Client: An arginine on a strand of my target, a bacterial BrnT family toxin, lies beside the minibinder's first helix. What suits the surface around it?

The target: MEKITRFEWDARNVGHIARHGVRPEETEEAFFGGPLFRRARKSLKAVFGRTDAGRYLFVVFVVKPGGVVRVVTARDMTAAERRYYRRDKEGLRDAEERVAGV

The starting binder: EDEDEEEDIVINAVERFADFIAYLMRQREKAQKGDKKKSIKEMEKEVDKEVEKLKKEAKKRGSAEAVEAFEDFAGFFKDILKDIFN

The two are predicted to dock like this:
Amino acid sequence: MEKITRFEWDARNVGHIARHGVRPEETEEAFFGGPLFRRARKSLKAVFGRTDAGRYLFVVFVVKPGGVVRVVTARDMTAAERRYYRRDKEGLRDAEERVAGV
Amino acid sequence: EDEDEEEDIVINAVERFADFIAYLMRQREKAQKGDKKKSIKEMEKEVDKEVEKLKKEAKKRGSAEAVEAFEDFAGFFKDILKDIFN
């Protein structure tokens, strides 16, 4: 995935995620909290990630030129999604550590 | 203006669809031992039915781009369901 440079927020997408009790800052945290990324054929992407407070989020987004992320929606993971996330996280953990540059 | 309205249609549909996918997963989990769980193929059929509703709505507004976008993310979500339950 292209390197994230910034997030695009406006009243529209902030309002969408607020319906699930999700704030922009929590959504951004999910991109860096053990993220598991998925992509569609075109521009649509998703991430399963955790917030700093330990929340499990599923986020759908697009990436605009220059690594600008526009969030489409964000919600809590279902139990099935959390099990899938935990099952596959170990396989992606080494890649996450390399990207984060720890 | 029409592009802004089309973007709103797609964004609203993606949100509804992400919620619909969560609904399908929760219904499968509520199935007790002995109850018939929806198969992955049955869940995929439900995804296709929901996509047809979204496409019908987009066609009323004349948005061919939204119709194409809905087909793309239907495939996307079906792939996620397969990975979660396979």

Consultant: That is Arg75. All structures and outcomes here are computed predictions, untested by experiment. Mutated residues are the binder's, the partners they touch are the target's, and each round is compared with the best design so far.

Client: Ile11 rests on Val72, and Ala22 on Arg75. What about tyrosine in place of Ile11 and threonine in place of Ala22?

Consultant: Predicted binding is weaker, so neither stays. Tyr11 adds Arg70 and Thr22 hydrogen-bonds to Arg75, but binder Ala18 loses its backbone hydrogen bond to that arginine. Branched threonine may displace the helix.

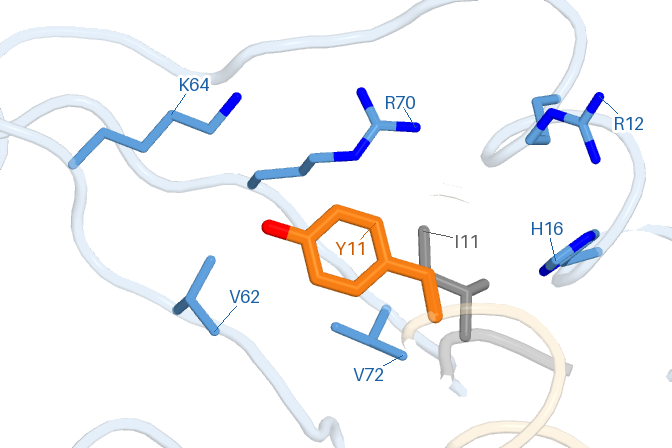
Tyrosine in place of Ile11 near Arg70 and Val72, with the old side chain gray, the new orange and target residues blue. Throughout, dashed lines are the polar contacts of just the one model drawn; the text counts only contacts that most of the models share.

Client: And the same tyrosine with asparagine in place of Gly75, which has no steady partner?

Consultant: Predicted affinity rises, and both carry forward. Tyr11 again spans Arg70 and Val72, Asn75 grazes Arg41, and binder Asp72 gains a hydrogen bond to Lys42's backbone. Either mutation could be responsible.

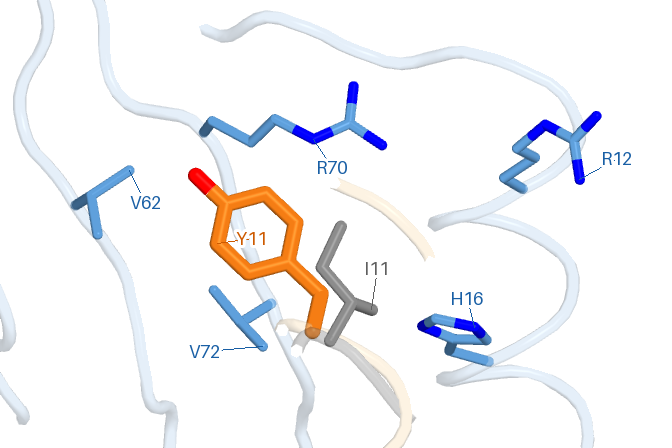
Tyrosine in place of Ile11, with Val62, Arg70 and Val72.

Client: Next, methionine in place of both Glu44, which lacks target contacts, and Phe76, which covers Arg38, Arg39, Ala40 and Ala46?

Consultant: The pair comes out ahead in the prediction and is kept. Met44 makes no contact. Met76 releases Ala46, while binder Phe73 reaches Val60 and Ile80 reaches Arg38 and Phe48. Flexible methionine perhaps lets its neighbors settle closer.

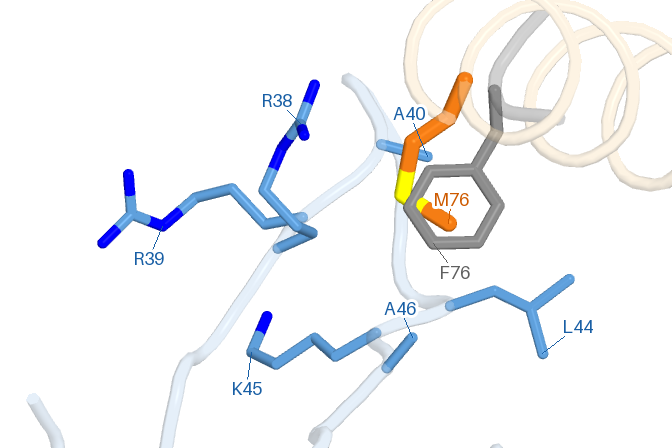
Methionine in place of Phe76, with Arg38, Arg39 and Ala40.

Client: Asp72 hydrogen-bonds to the backbone of Arg41 and Lys42. Suppose we put leucine in place of Asp72 and glycine in place of Ala22, beside Arg75?

Consultant: Predicted affinity holds about level, and neither is adopted. Leu72 touches only Lys42, and Gly22 skims Arg75. New packing by binder Tyr11 may offset the lost hydrogen bonds.

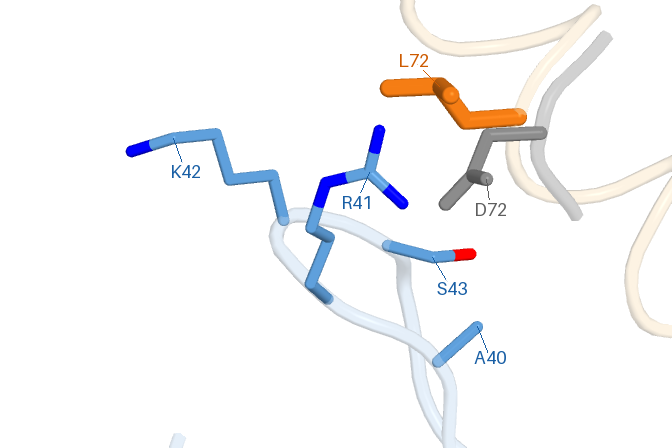
Leucine in place of Asp72, with Ala40, Arg41 and Lys42.

Client: Ala18's backbone bonds to Arg75, and Asp19 to His20. How about asparagine in place of Ala18 and proline in place of Asp19?

Consultant: Predicted affinity falls sharply, so both are dropped. Asn18 bonds to Arg75, but Pro19 loses His20. Proline lacks the amide hydrogen a helix needs and probably distorts this one.

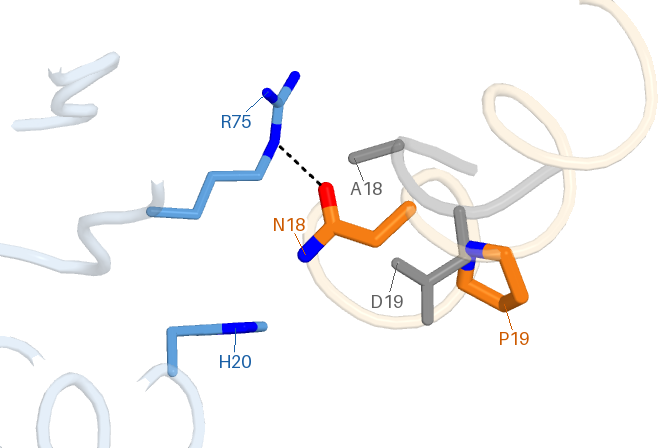
Asparagine in place of Ala18 and proline in place of Asp19, near His20 and Arg75, with the old binder laid onto the new pose.

Client: What of arginine in place of Ala18, plus aspartate in place of Glu29, which bonds to the backbone of Ala79 and Ala80?

Consultant: The prediction hardly moves, and neither stays. Arg18 touches Phe58 and pairs with Glu81 but sits near positive Arg75. Asp29 trades its backbone bonds for a salt bridge with Arg83. Gains and losses may cancel.

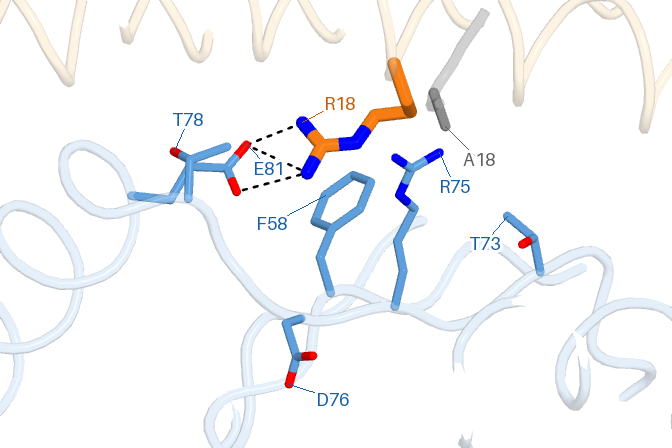
Arginine in place of Ala18, with Phe58, Arg75 and Glu81.

Client: Glu68 pairs with Lys42, Ala69 brushes Lys42 and Leu44, and Ile80 lies against Arg38 and Phe48. Take lysine in place of Glu68, glycine in place of Ala69 and asparagine in place of Ile80.

Consultant: Predicted binding is far weaker, with no reliable placement, so all are rejected. Charge repulsion, a looser helix and a polar group against Phe48 are each plausible causes.

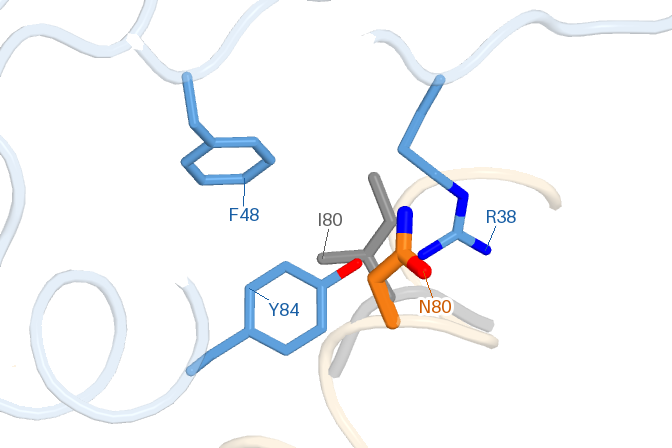
Asparagine in place of Ile80 near Arg38 and Phe48, with the variant laid onto the earlier pose.

Client: Asp8 pairs with Arg12, Glu15 touches His16 and Thr73, and Asp83 meets Arg38, Tyr84 and Arg87. What about methionine in place of Asp8, alanine in place of Glu15 and glutamate in place of Asp83?

Consultant: This set is predicted to improve binding and carries forward. Met8 lies along Arg12, and Ala15 keeps the packing without Glu15's hydrogen bond to His16. Glu83 retains its partners and adds a hydrogen bond to Tyr84, presumably through longer reach. The credit cannot be divided.

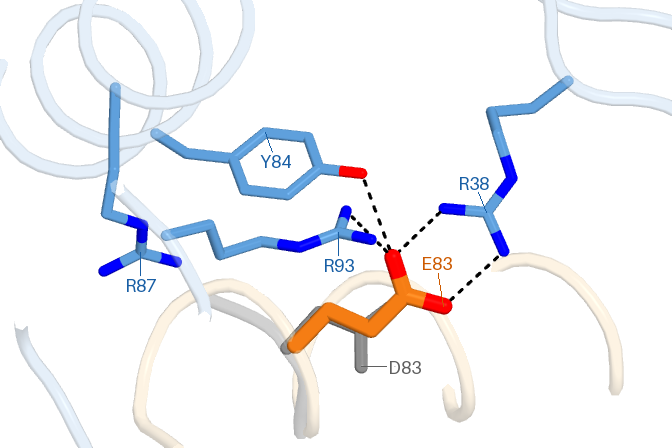
Glutamate in place of Asp83, with Arg38, Tyr84 and Arg87.

Client: Now threonine in place of Ala22, aspartate in place of Glu29 and valine in place of Ala69, residues that touch Arg75, the Ala79–Ala80 backbone and, faintly, Leu44?

Consultant: They come out far behind in the prediction and are discarded. Thr22 bonds to Arg75 while binder Ala18 lets go, Asp29 scarcely reaches its neighbors, and Val69 only grazes Leu44. The first helix seems less well seated.

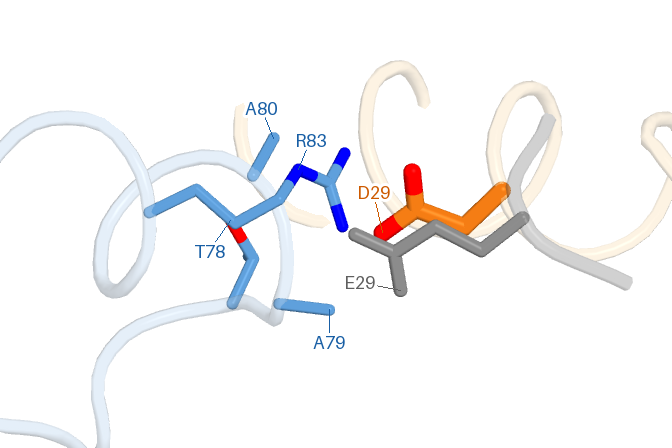
Aspartate in place of Glu29, with Ala79, Ala80 and Arg83.

Client: And threonine in place of Ala22, against Arg75, with alanine in place of Met43, which has no steady partner?

Consultant: Predicted affinity falls steeply, so neither is kept. Thr22 bonds to Arg75, but binder Met25, Arg26 and Glu29 all lose contacts. That implicates threonine, although Ala43 could disturb the binder's own fold.

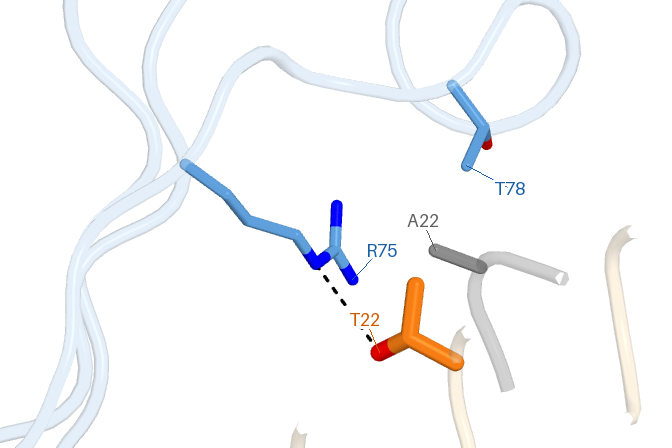
Threonine in place of Ala22, with Arg75 and Thr78.

Client: What about glutamine in place of Ala64, off the interface, and leucine in place of Ile80, on Arg38 and Phe48?

Consultant: Predicted binding is essentially unchanged, and we keep neither. Gln64 finds no partner. Leu80 swaps Arg38 for Tyr84 yet holds Phe48, suggesting another hydrophobic side chain can serve.

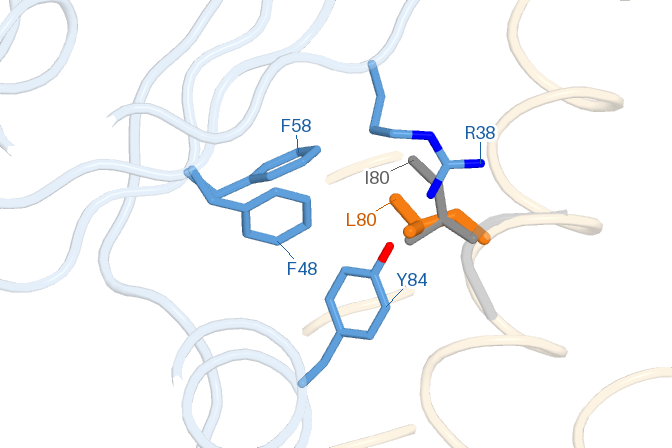
Leucine in place of Ile80, with Arg38, Phe48 and Tyr84.

Client: Suppose that glutamine joins threonine in place of Ala22 and aspartate in place of Glu29, at Arg75 and the Ala79–Ala80 backbone?

Consultant: The combination is predicted to impair binding and is set aside. Thr22 bonds to Arg75 and Asp29 pairs with Arg83, but binder Arg26 loses Asp76 and Thr78. The new bonds apparently fail to compensate.

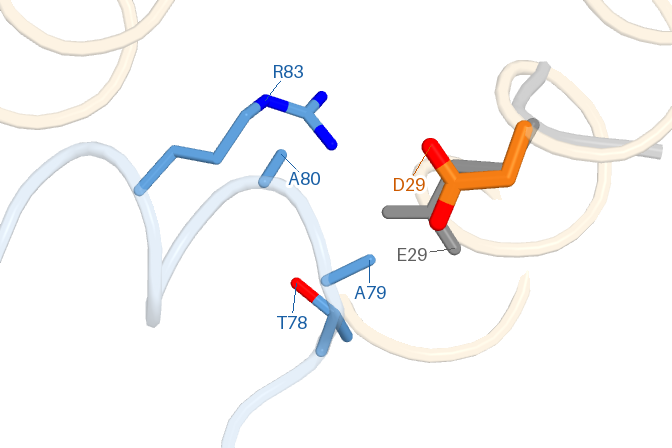
Aspartate in place of Glu29, with Thr78, Ala80 and Arg83.

Client: Asp4 has no steady partner. How does alanine in place of Asp4 fare with threonine in place of Ala22, on Arg75?

Consultant: Predicted binding is much weaker, and both go. Ala4 stays clear, and Thr22 bonds to Arg75, but binder Ala18 and Arg26 lose their bonds to Arg75 and Asp76. Threonine is never tried alone, yet its recurrence suggests crowding.

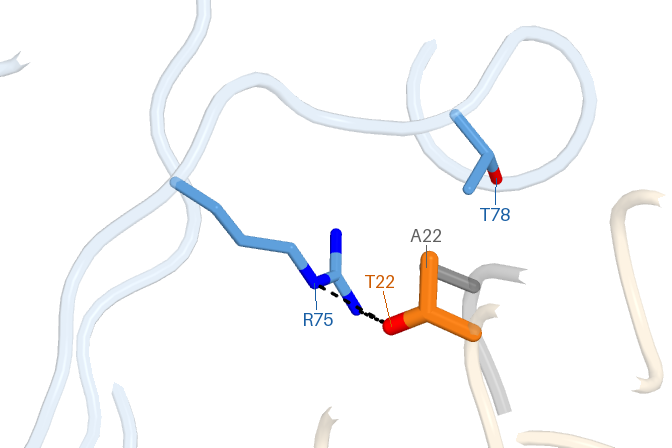
Threonine in place of Ala22, beside Arg75 and Thr78.

Client: Ala15 touches His16 and Thr73, Met25 touches Thr78 and Glu81, and Ile80 touches Arg38 and Phe48. Consider threonine in place of Ala15, lysine in place of Met25 and serine in place of Ile80.

Consultant: Predicted affinity falls a long way, no dependable complex emerges, and none is retained. As with asparagine, a polar residue at binder position 80 is suspect, though not isolated.

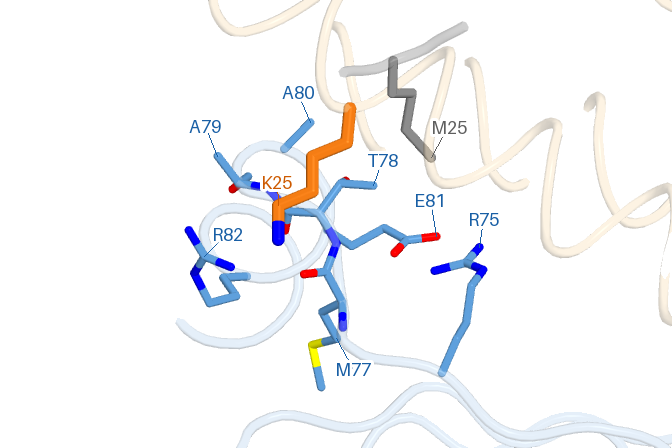
Lysine in place of Met25 near Thr78 and Glu81, with the variant laid onto the earlier pose.

Client: Phe77 meets Phe58, Asp79 skims Arg38, and Phe85 meets Ala80. What about leucine in place of both Phe77 and Phe85, and glutamate in place of Asp79?

Consultant: They come out about even in the prediction and are not adopted. Leu77 still meets Phe58, while Glu79 and Leu85 lose touch, so those outer contacts may matter little.

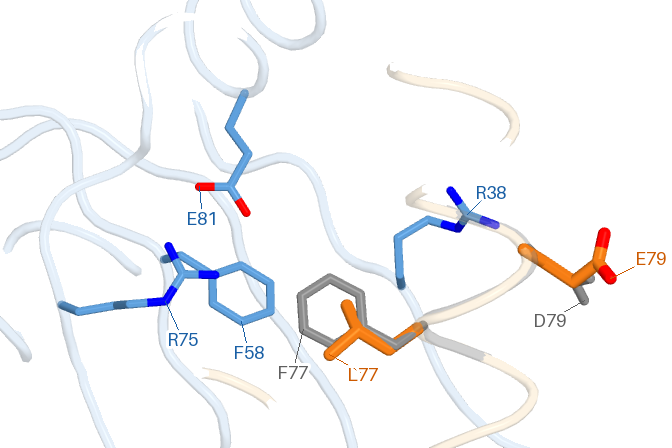
Leucine in place of Phe77 and glutamate in place of Asp79, with Arg38 and Phe58.

Client: Ala18 bonds to Arg75, Asp72 grips Arg41 and Lys42, and Met76 covers Arg38 through Ala40. And tryptophan in place of Ala18, glutamate in place of Asp72 and isoleucine in place of Met76?

Consultant: These are predicted to impair binding severely and are rejected. Trp18 reaches Phe58 and Val60, apparently displacing binder Phe77 and Val14. Glu72 pairs with Arg41 but loses the backbone bonds, and Ile76 makes only glancing contact.

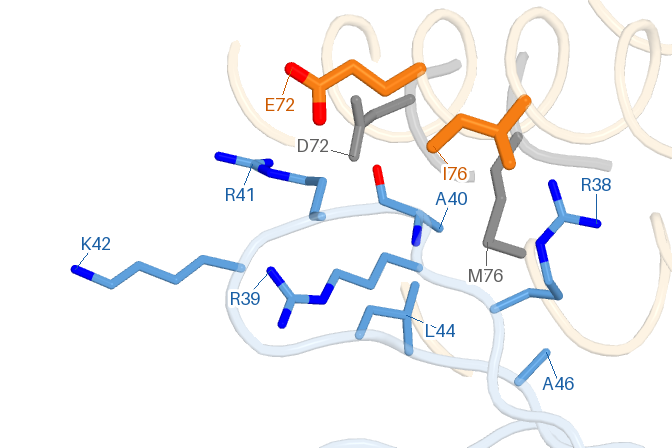
Glutamate in place of Asp72 and isoleucine in place of Met76, with Arg38 through Lys42.

Client: Which design is best overall?

Consultant: The one from round eight, carrying Met8, Tyr11, Ala15, Met44, Asn75, Met76 and Glu83. Its predicted binding is far stronger than the starting design's, with a confidently modelled interface.

Its sequence: EDEDEEEMIVYNAVARFADFIAYLMRQREKAQKGDKKKSIKEMMKEVDKEVEKLKKEAKKRGSAEAVEAFEDFANMFKDILKEIFN

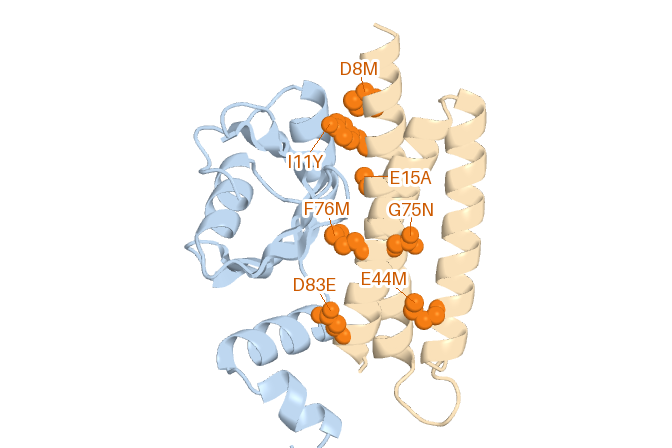
The final complex, with the target pale blue, the binder pale orange and side chains that differ from the start as orange spheres.

Client: So what does this target want?

Consultant: The predictions favor hydrophobic side chains at binder positions 11, 14, 73, 77 and 80, covering the target's Val62, Val72, Val60, Phe58 and Phe48, with methionine at 76 along Arg38 through Ala40. They favor acidic residues around that patch: binder Glu29 at the Ala79–Ala80 backbone, Glu68 and Asp72 at the Arg41–Lys42 loop, and Glu83 at Arg38 and Tyr84, although leucine at 72 appears tolerated. Beside the target's Arg75, alanine suits binder positions 18 and 22. Judging from combined mutations, avoid threonine at 22, proline at 19, tryptophan at 18 and polar residues at 80.